Interviewer: The starting design is a 75-residue minibinder against a Herpetosiphon HAD-superfamily hydrolase (subfamily IA, variant 3).

The target sequence: MTQAILFDWGGVFNPQHESLDGYRSIAQRYGHSAESLYALLYNGDEWRQARIGELTSQAYWSSMQQKLGVTGELANFMGELFAGEQLNQQMIRIAQVLHRRYRTGLLSNALDDLETILERWQVANLFDVVINSARVGVAKPNPHAFELAVAALGVQIRDIIFIDDKLRNVLAARAFGLPTVHFTTTTALIDELGTLGVLKPHERAMLREEL

The starting binder: MPDFLKGFDPEDKRIFKRALRWWGLLIDKPTARRYRRFMRLARRLLRRAKRKGNRDAIKFLEQLMRFARDYRRRR

How does it sit?

Designer: Every structure and outcome here is a computed prediction, untested by experiment. The binder's first and third helices lie against the target's helical stretch from Leu167 to Ala175. Binder Trp23 touches target Pro141, Arg168 and Leu171 and hydrogen-bonds to the Arg168 backbone, while binder Asp28 forms a salt bridge with target Arg51.

Interviewer: Binder Phe67, in the third helix, rests against target Leu167, Arg168 and Leu171. Would you keep p.Phe67His or drop it?

Designer: Drop it; predicted binding suffers. No reliable bound arrangement emerges. Histidine is smaller and more polar, so it probably covers those leucines poorly.

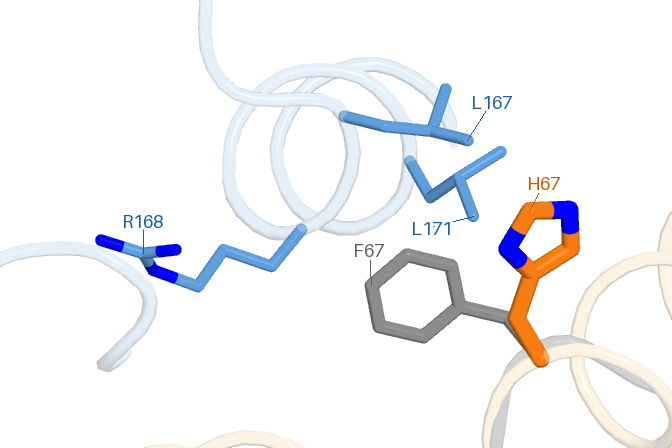
The p.Phe67His variant on the earlier pose, with the old side chain gray, the new one orange, and target Leu167, Arg168 and Leu171 blue. These views use one predicted model apiece and draw its polar contacts as dashes; the description keeps to bonds found in a majority of the models.

Interviewer: Binder Ile27, in the first helix, touches target Pro141 and Arg168. Does p.Ile27Trp make the binder stickier?

Designer: No, it is predicted to be less sticky, so isoleucine stays. The binder's placement becomes uncertain, perhaps because the bulky indole lacks room.

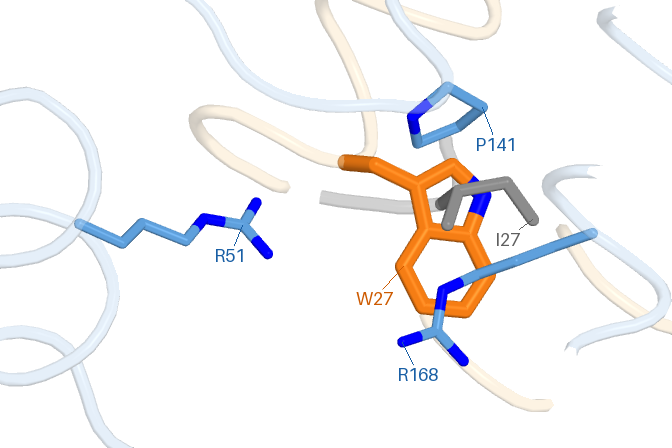
The p.Ile27Trp swap with target Arg51, Pro141 and Arg168.

Interviewer: In that helix, binder Leu20 touches target Ala175, and binder Asp28 meets target Arg48 and Arg51. Does p.Leu20Lys + p.Asp28Val compromise recognition?

Designer: Yes, modelled recognition is compromised, with no dependable docking, so neither is kept. Putting charge on a nonpolar contact or removing a salt bridge could each be responsible.

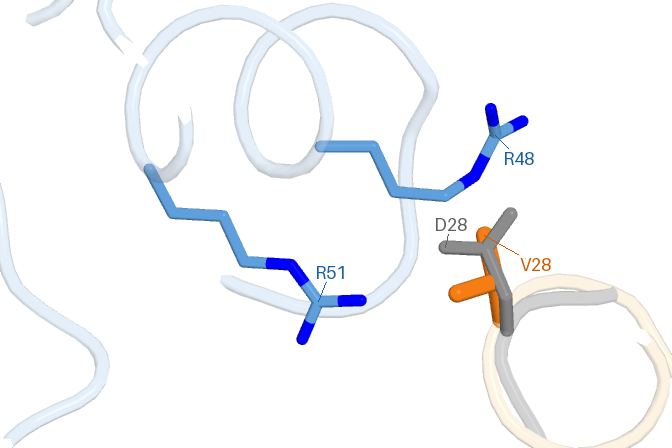
The p.Asp28Val swap on the earlier pose, with target Arg48 and Arg51.

Interviewer: Binder Gln63, in the third helix, lies against target Leu171. How does binding shift, if at all, with p.Gln63Trp?

Designer: It shifts downward in the prediction, and glutamine stays. The binder finds no convincing position. Tryptophan suits a leucine neighbor chemically, but may be too large here.

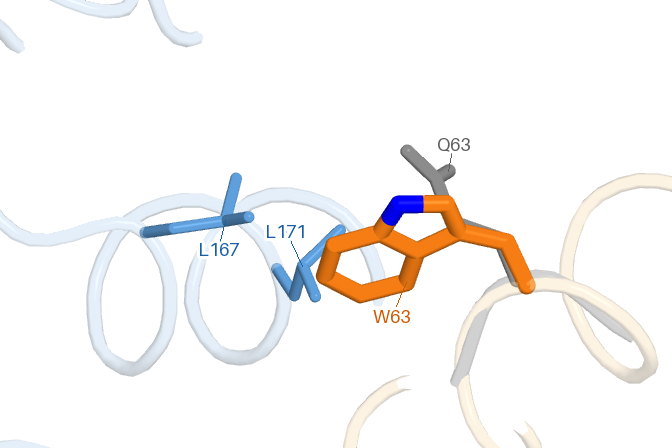
The p.Gln63Trp swap on the earlier pose, with target Leu167 and Leu171.

Interviewer: Back to binder Phe67, on target Leu167, Arg168 and Leu171. Keep p.Phe67Tyr or drop it?

Designer: Keep it; predicted binding improves, making this the best design so far. The tyrosine lies against target Leu167 and Arg168 and hydrogen-bonds to the arginine. It likely helps by preserving the large ring while adding a polar tip.

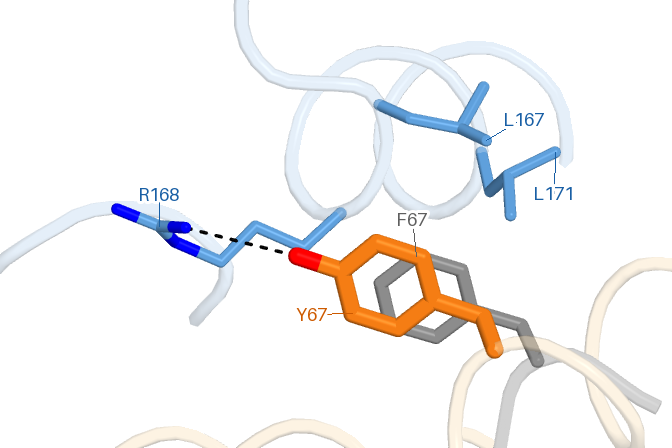
The p.Phe67Tyr swap with target Leu167, Arg168 and Leu171.

Interviewer: Binder Lys29, in a loop, leans on target Arg48. Does p.Lys29Arg make the binder stickier?

Designer: No, it is modelled as about equally sticky, so lysine stays. The arginine forms a salt bridge with target Asp45, and binder Tyr67 picks up target Leu171. Repulsion from nearby target Arg48 may offset those gains.

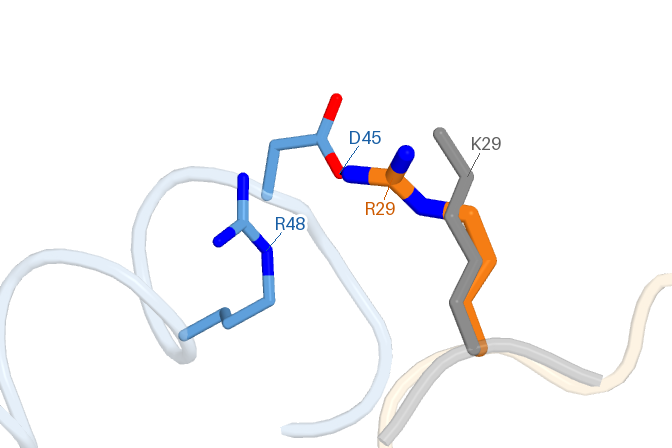
The p.Lys29Arg swap with target Asp45 and Arg48.

Interviewer: In the third helix, binder Leu64 touches target Leu171, and binder Tyr67 meets target Leu167 and Arg168. Does p.Leu64Trp + p.Tyr67Glu compromise recognition?

Designer: Yes, predicted recognition is badly compromised, and both are dropped. No trustworthy complex appears. Crowding at binder position 64 and losing the ring at 67 are both plausible causes.

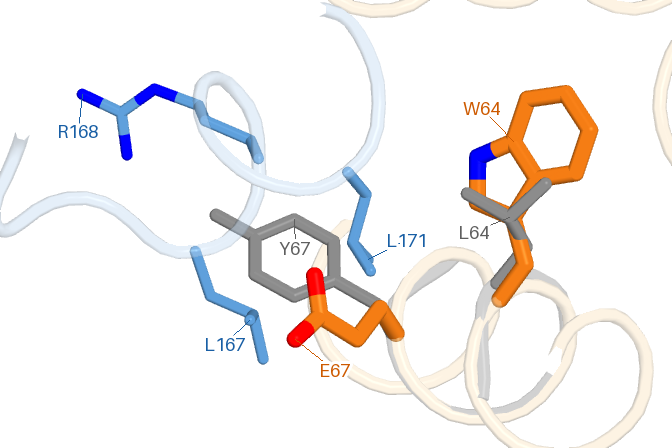
The p.Leu64Trp + p.Tyr67Glu swaps on the earlier pose, with target Leu167, Arg168 and Leu171.

Interviewer: Binder Leu5, in the N-terminal loop, grazes target Ala175, and binder Gln63 touches target Leu171. How does binding shift with p.Leu5Phe + p.Gln63Trp?

Designer: Computed binding falls steeply, so neither carries forward. The docking is unresolved. The tryptophan is a suspect, since it hurts the starting design by itself, but the phenylalanine may contribute.

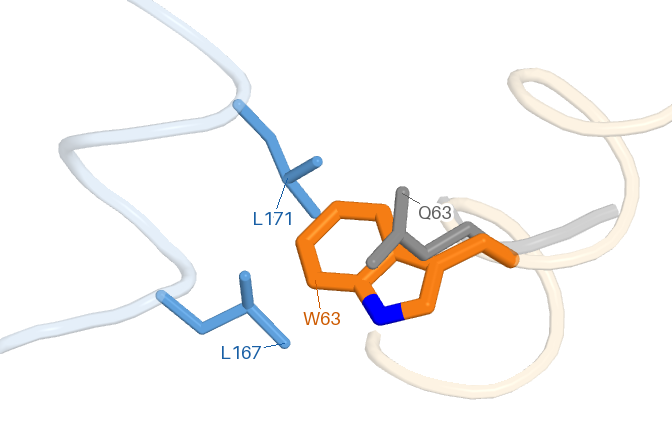
The p.Gln63Trp swap overlaid on the earlier pose, beside target Leu167 and Leu171.

Interviewer: In the binder's terminal loops, Phe4 touches target Ala175, while Arg75 hydrogen-bonds to target Asn43 and sits near the like-charged target Arg168. Keep p.Phe4Val + p.Arg75Tyr or drop it?

Designer: Keep it; expected binding improves, and this becomes the best design so far. The valine rests on target Arg174, and the tyrosine only brushes target Asn43. Binder Met1, Phe60 and Tyr67 gain contact with target Leu196, Arg174 and Leu171, respectively. A better-seated N-terminus or reduced repulsion could explain it.

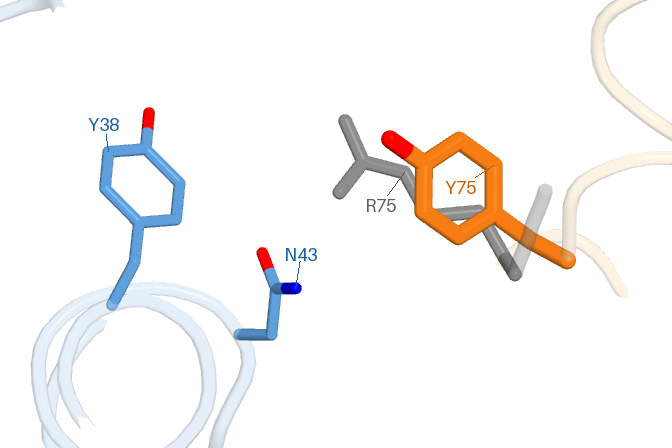
The p.Arg75Tyr swap with target Tyr38 and Asn43.

Interviewer: Binder Leu5 still just skims target Ala175. Does p.Leu5Lys make the binder stickier?

Designer: Yes, stickier by prediction, and it carries forward. The lysine only grazes target Ala175 and Phe176, while binder Phe60 loses target Arg174, so the contacts don't explain the gain.

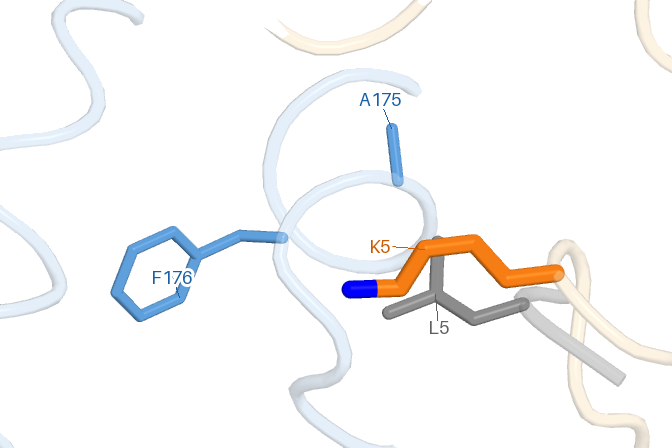
The p.Leu5Lys swap with target Ala175 and Phe176.

Interviewer: Binder Phe16, in the first helix, touches target Ala175. Binder Lys29 now pairs with target Asp45 and leans on target Arg48. Binder Asp56, in the third helix, has no lasting contact, and binder Tyr75 rests on target Asn43. Does p.Phe16Met + p.Lys29Arg + p.Asp56Glu + p.Tyr75Arg compromise recognition?

Designer: No, predicted recognition improves greatly, giving the best design so far. The methionine keeps target Ala175, binder Arg29 pairs with target Asp45 near target Arg48, the glutamate has no steady partner, and binder Arg75 brushes target Asn43. Elsewhere, binder Lys5 settles onto target Ala175 and hydrogen-bonds to the backbone of target Phe176, and binder Leu20 gains target Ala172. Closer seating may be the reason, but no single swap can take the credit.

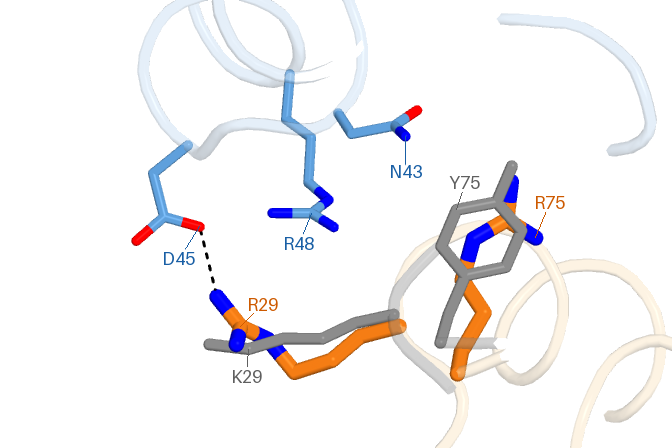
The p.Lys29Arg + p.Tyr75Arg swaps with target Asn43, Asp45 and Arg48.

Interviewer: Binder Val4 touches target Arg174, and binder Leu20 covers target Ala172, Ala175 and Phe176. Binder Gly24, in the first helix, skims target Pro141, and binder Tyr67 meets target Leu167, Arg168 and Leu171. How does binding shift with p.Val4Trp + p.Leu20Trp + p.Gly24Ile + p.Tyr67Gln?

Designer: Sharply downward in the prediction, so all are discarded. The binder has no credible placement. Three swaps add bulk where space may be tight and the fourth removes an aromatic ring, so the cause can't be isolated.

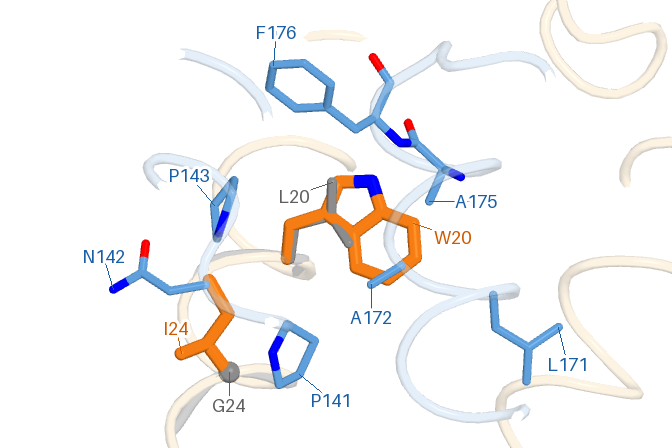
The p.Leu20Trp + p.Gly24Ile swaps on the earlier pose, with target residues including Pro141, Ala172, Ala175 and Phe176.

Interviewer: Take binder Val4 alone, against target Arg174. Keep p.Val4Ala or drop it?

Designer: Drop it; modelled binding suffers severely. The docking becomes unreliable. Alanine may be too short to reach the arginine's hydrocarbon stem, which suggests this loop contact helps anchor the binder.

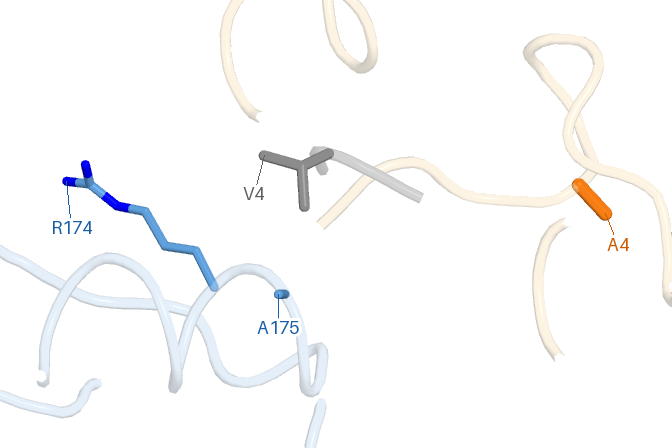
The p.Val4Ala swap on the earlier pose, with target Arg174 and Ala175.

Interviewer: Binder Met1 lies on target Pro179, Thr180 and Leu196, and binder Gln63 on target Leu171. Does p.Met1Tyr + p.Gln63Arg make the binder stickier?

Designer: No, it is predicted to be far less sticky, and neither stays. The binder docks differently, with the tyrosine on target Pro141, Asn142 and Pro143 and the arginine hydrogen-bonded to the backbone of target Ile52. Either swap might unsettle the original fit.

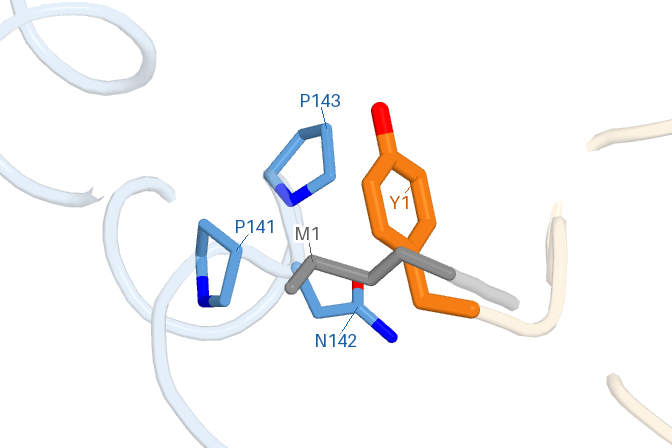
The p.Met1Tyr swap with target Pro141, Asn142 and Pro143, the old binder laid onto the variant's pose.

Interviewer: Binder Met1 has those same partners, and binder Val4 touches target Arg174. Binder Arg34 and Arg66, in the second and third helices, make no consistent contact. Does p.Met1Glu + p.Val4Pro + p.Arg34Asn + p.Arg66Glu compromise recognition?

Designer: Yes, computed recognition is compromised, so the set is dropped. Binder Glu1 and Pro4 both touch target Arg174, the glutamate forming a salt bridge. That may not repay the loss of methionine's nonpolar contacts, though the other swaps could matter too.

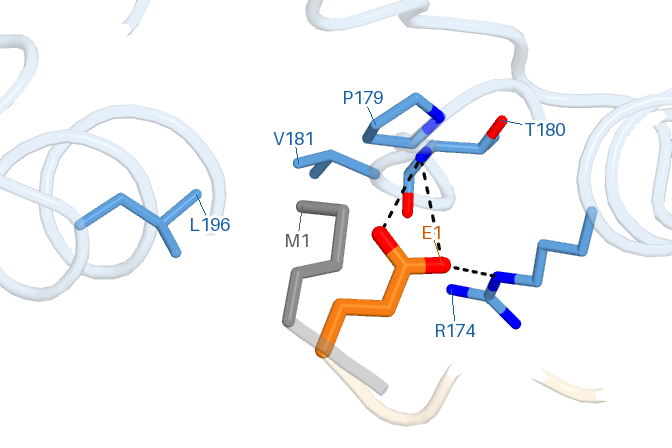
The p.Met1Glu swap with target Arg174, Pro179, Thr180, Val181 and Leu196.

Interviewer: With binder Met1 on target Pro179, Thr180 and Leu196, how does binding shift, if at all, with p.Met1Leu?

Designer: Predicted binding hardly shifts, so methionine stays. Leucine keeps those partners and adds target Ile161 and Val181. Either nonpolar chain seems adequate, and touching more residues brings no clear benefit.

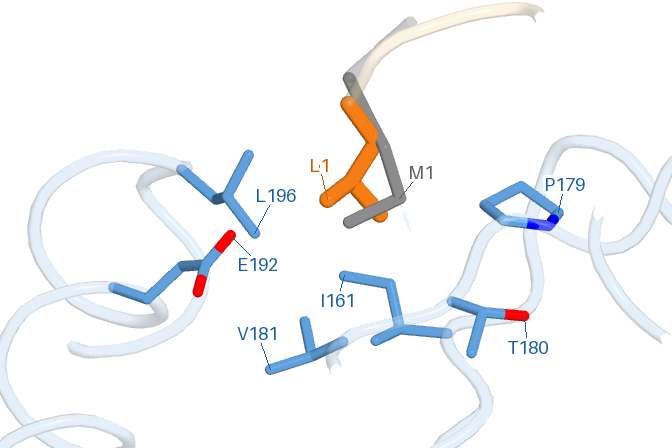
The p.Met1Leu swap with target Ile161, Pro179, Thr180, Val181 and Leu196.

Interviewer: Which design is best overall?

Designer: The one carrying p.Phe4Val + p.Leu5Lys + p.Phe16Met + p.Lys29Arg + p.Asp56Glu + p.Phe67Tyr. It is predicted to bind far better than the start, with a confidently modelled interface.

Its sequence: MPDVKKGFDPEDKRIMKRALRWWGLLIDRPTARRYRRFMRLARRLLRRAKRKGNREAIKFLEQLMRYARDYRRRR

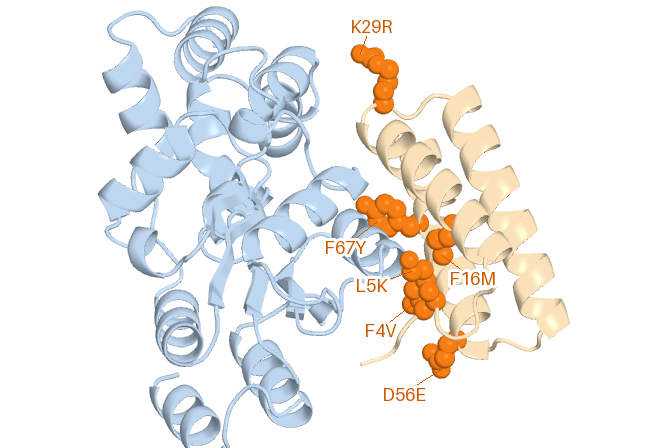
The whole final complex, with the target pale blue, the binder pale orange, and side chains that differ from the start as orange spheres.

Interviewer: What does this target want from a binder?

Designer: The predictions favor well-fitted, mostly nonpolar cover over target Pro141 and the stretch from Leu167 to Phe176. Binder Met16, Leu20, Trp23, Ile27, Phe60, Gln63, Leu64 and Tyr67 supply it, though Trp23 and Phe60 are never varied. Binder position 67 favors a large aromatic ring, with tyrosine the best of those tried.

At the binder's N-terminus, they favor methionine or leucine at position 1 against target Leu196, valine at 4 against target Arg174, and lysine at 5 beside target Phe176. At the polar edge, binder Asp28 and a positive side chain at 29 complement target Arg51 and Asp45.

They disfavor tryptophan at binder positions 27 and 63, histidine at 67 and alanine at 4. Extra bulk at 20, 24 or 64 and charge at 1, 20, 63 or 67 also look risky, though that evidence comes only from combined swaps.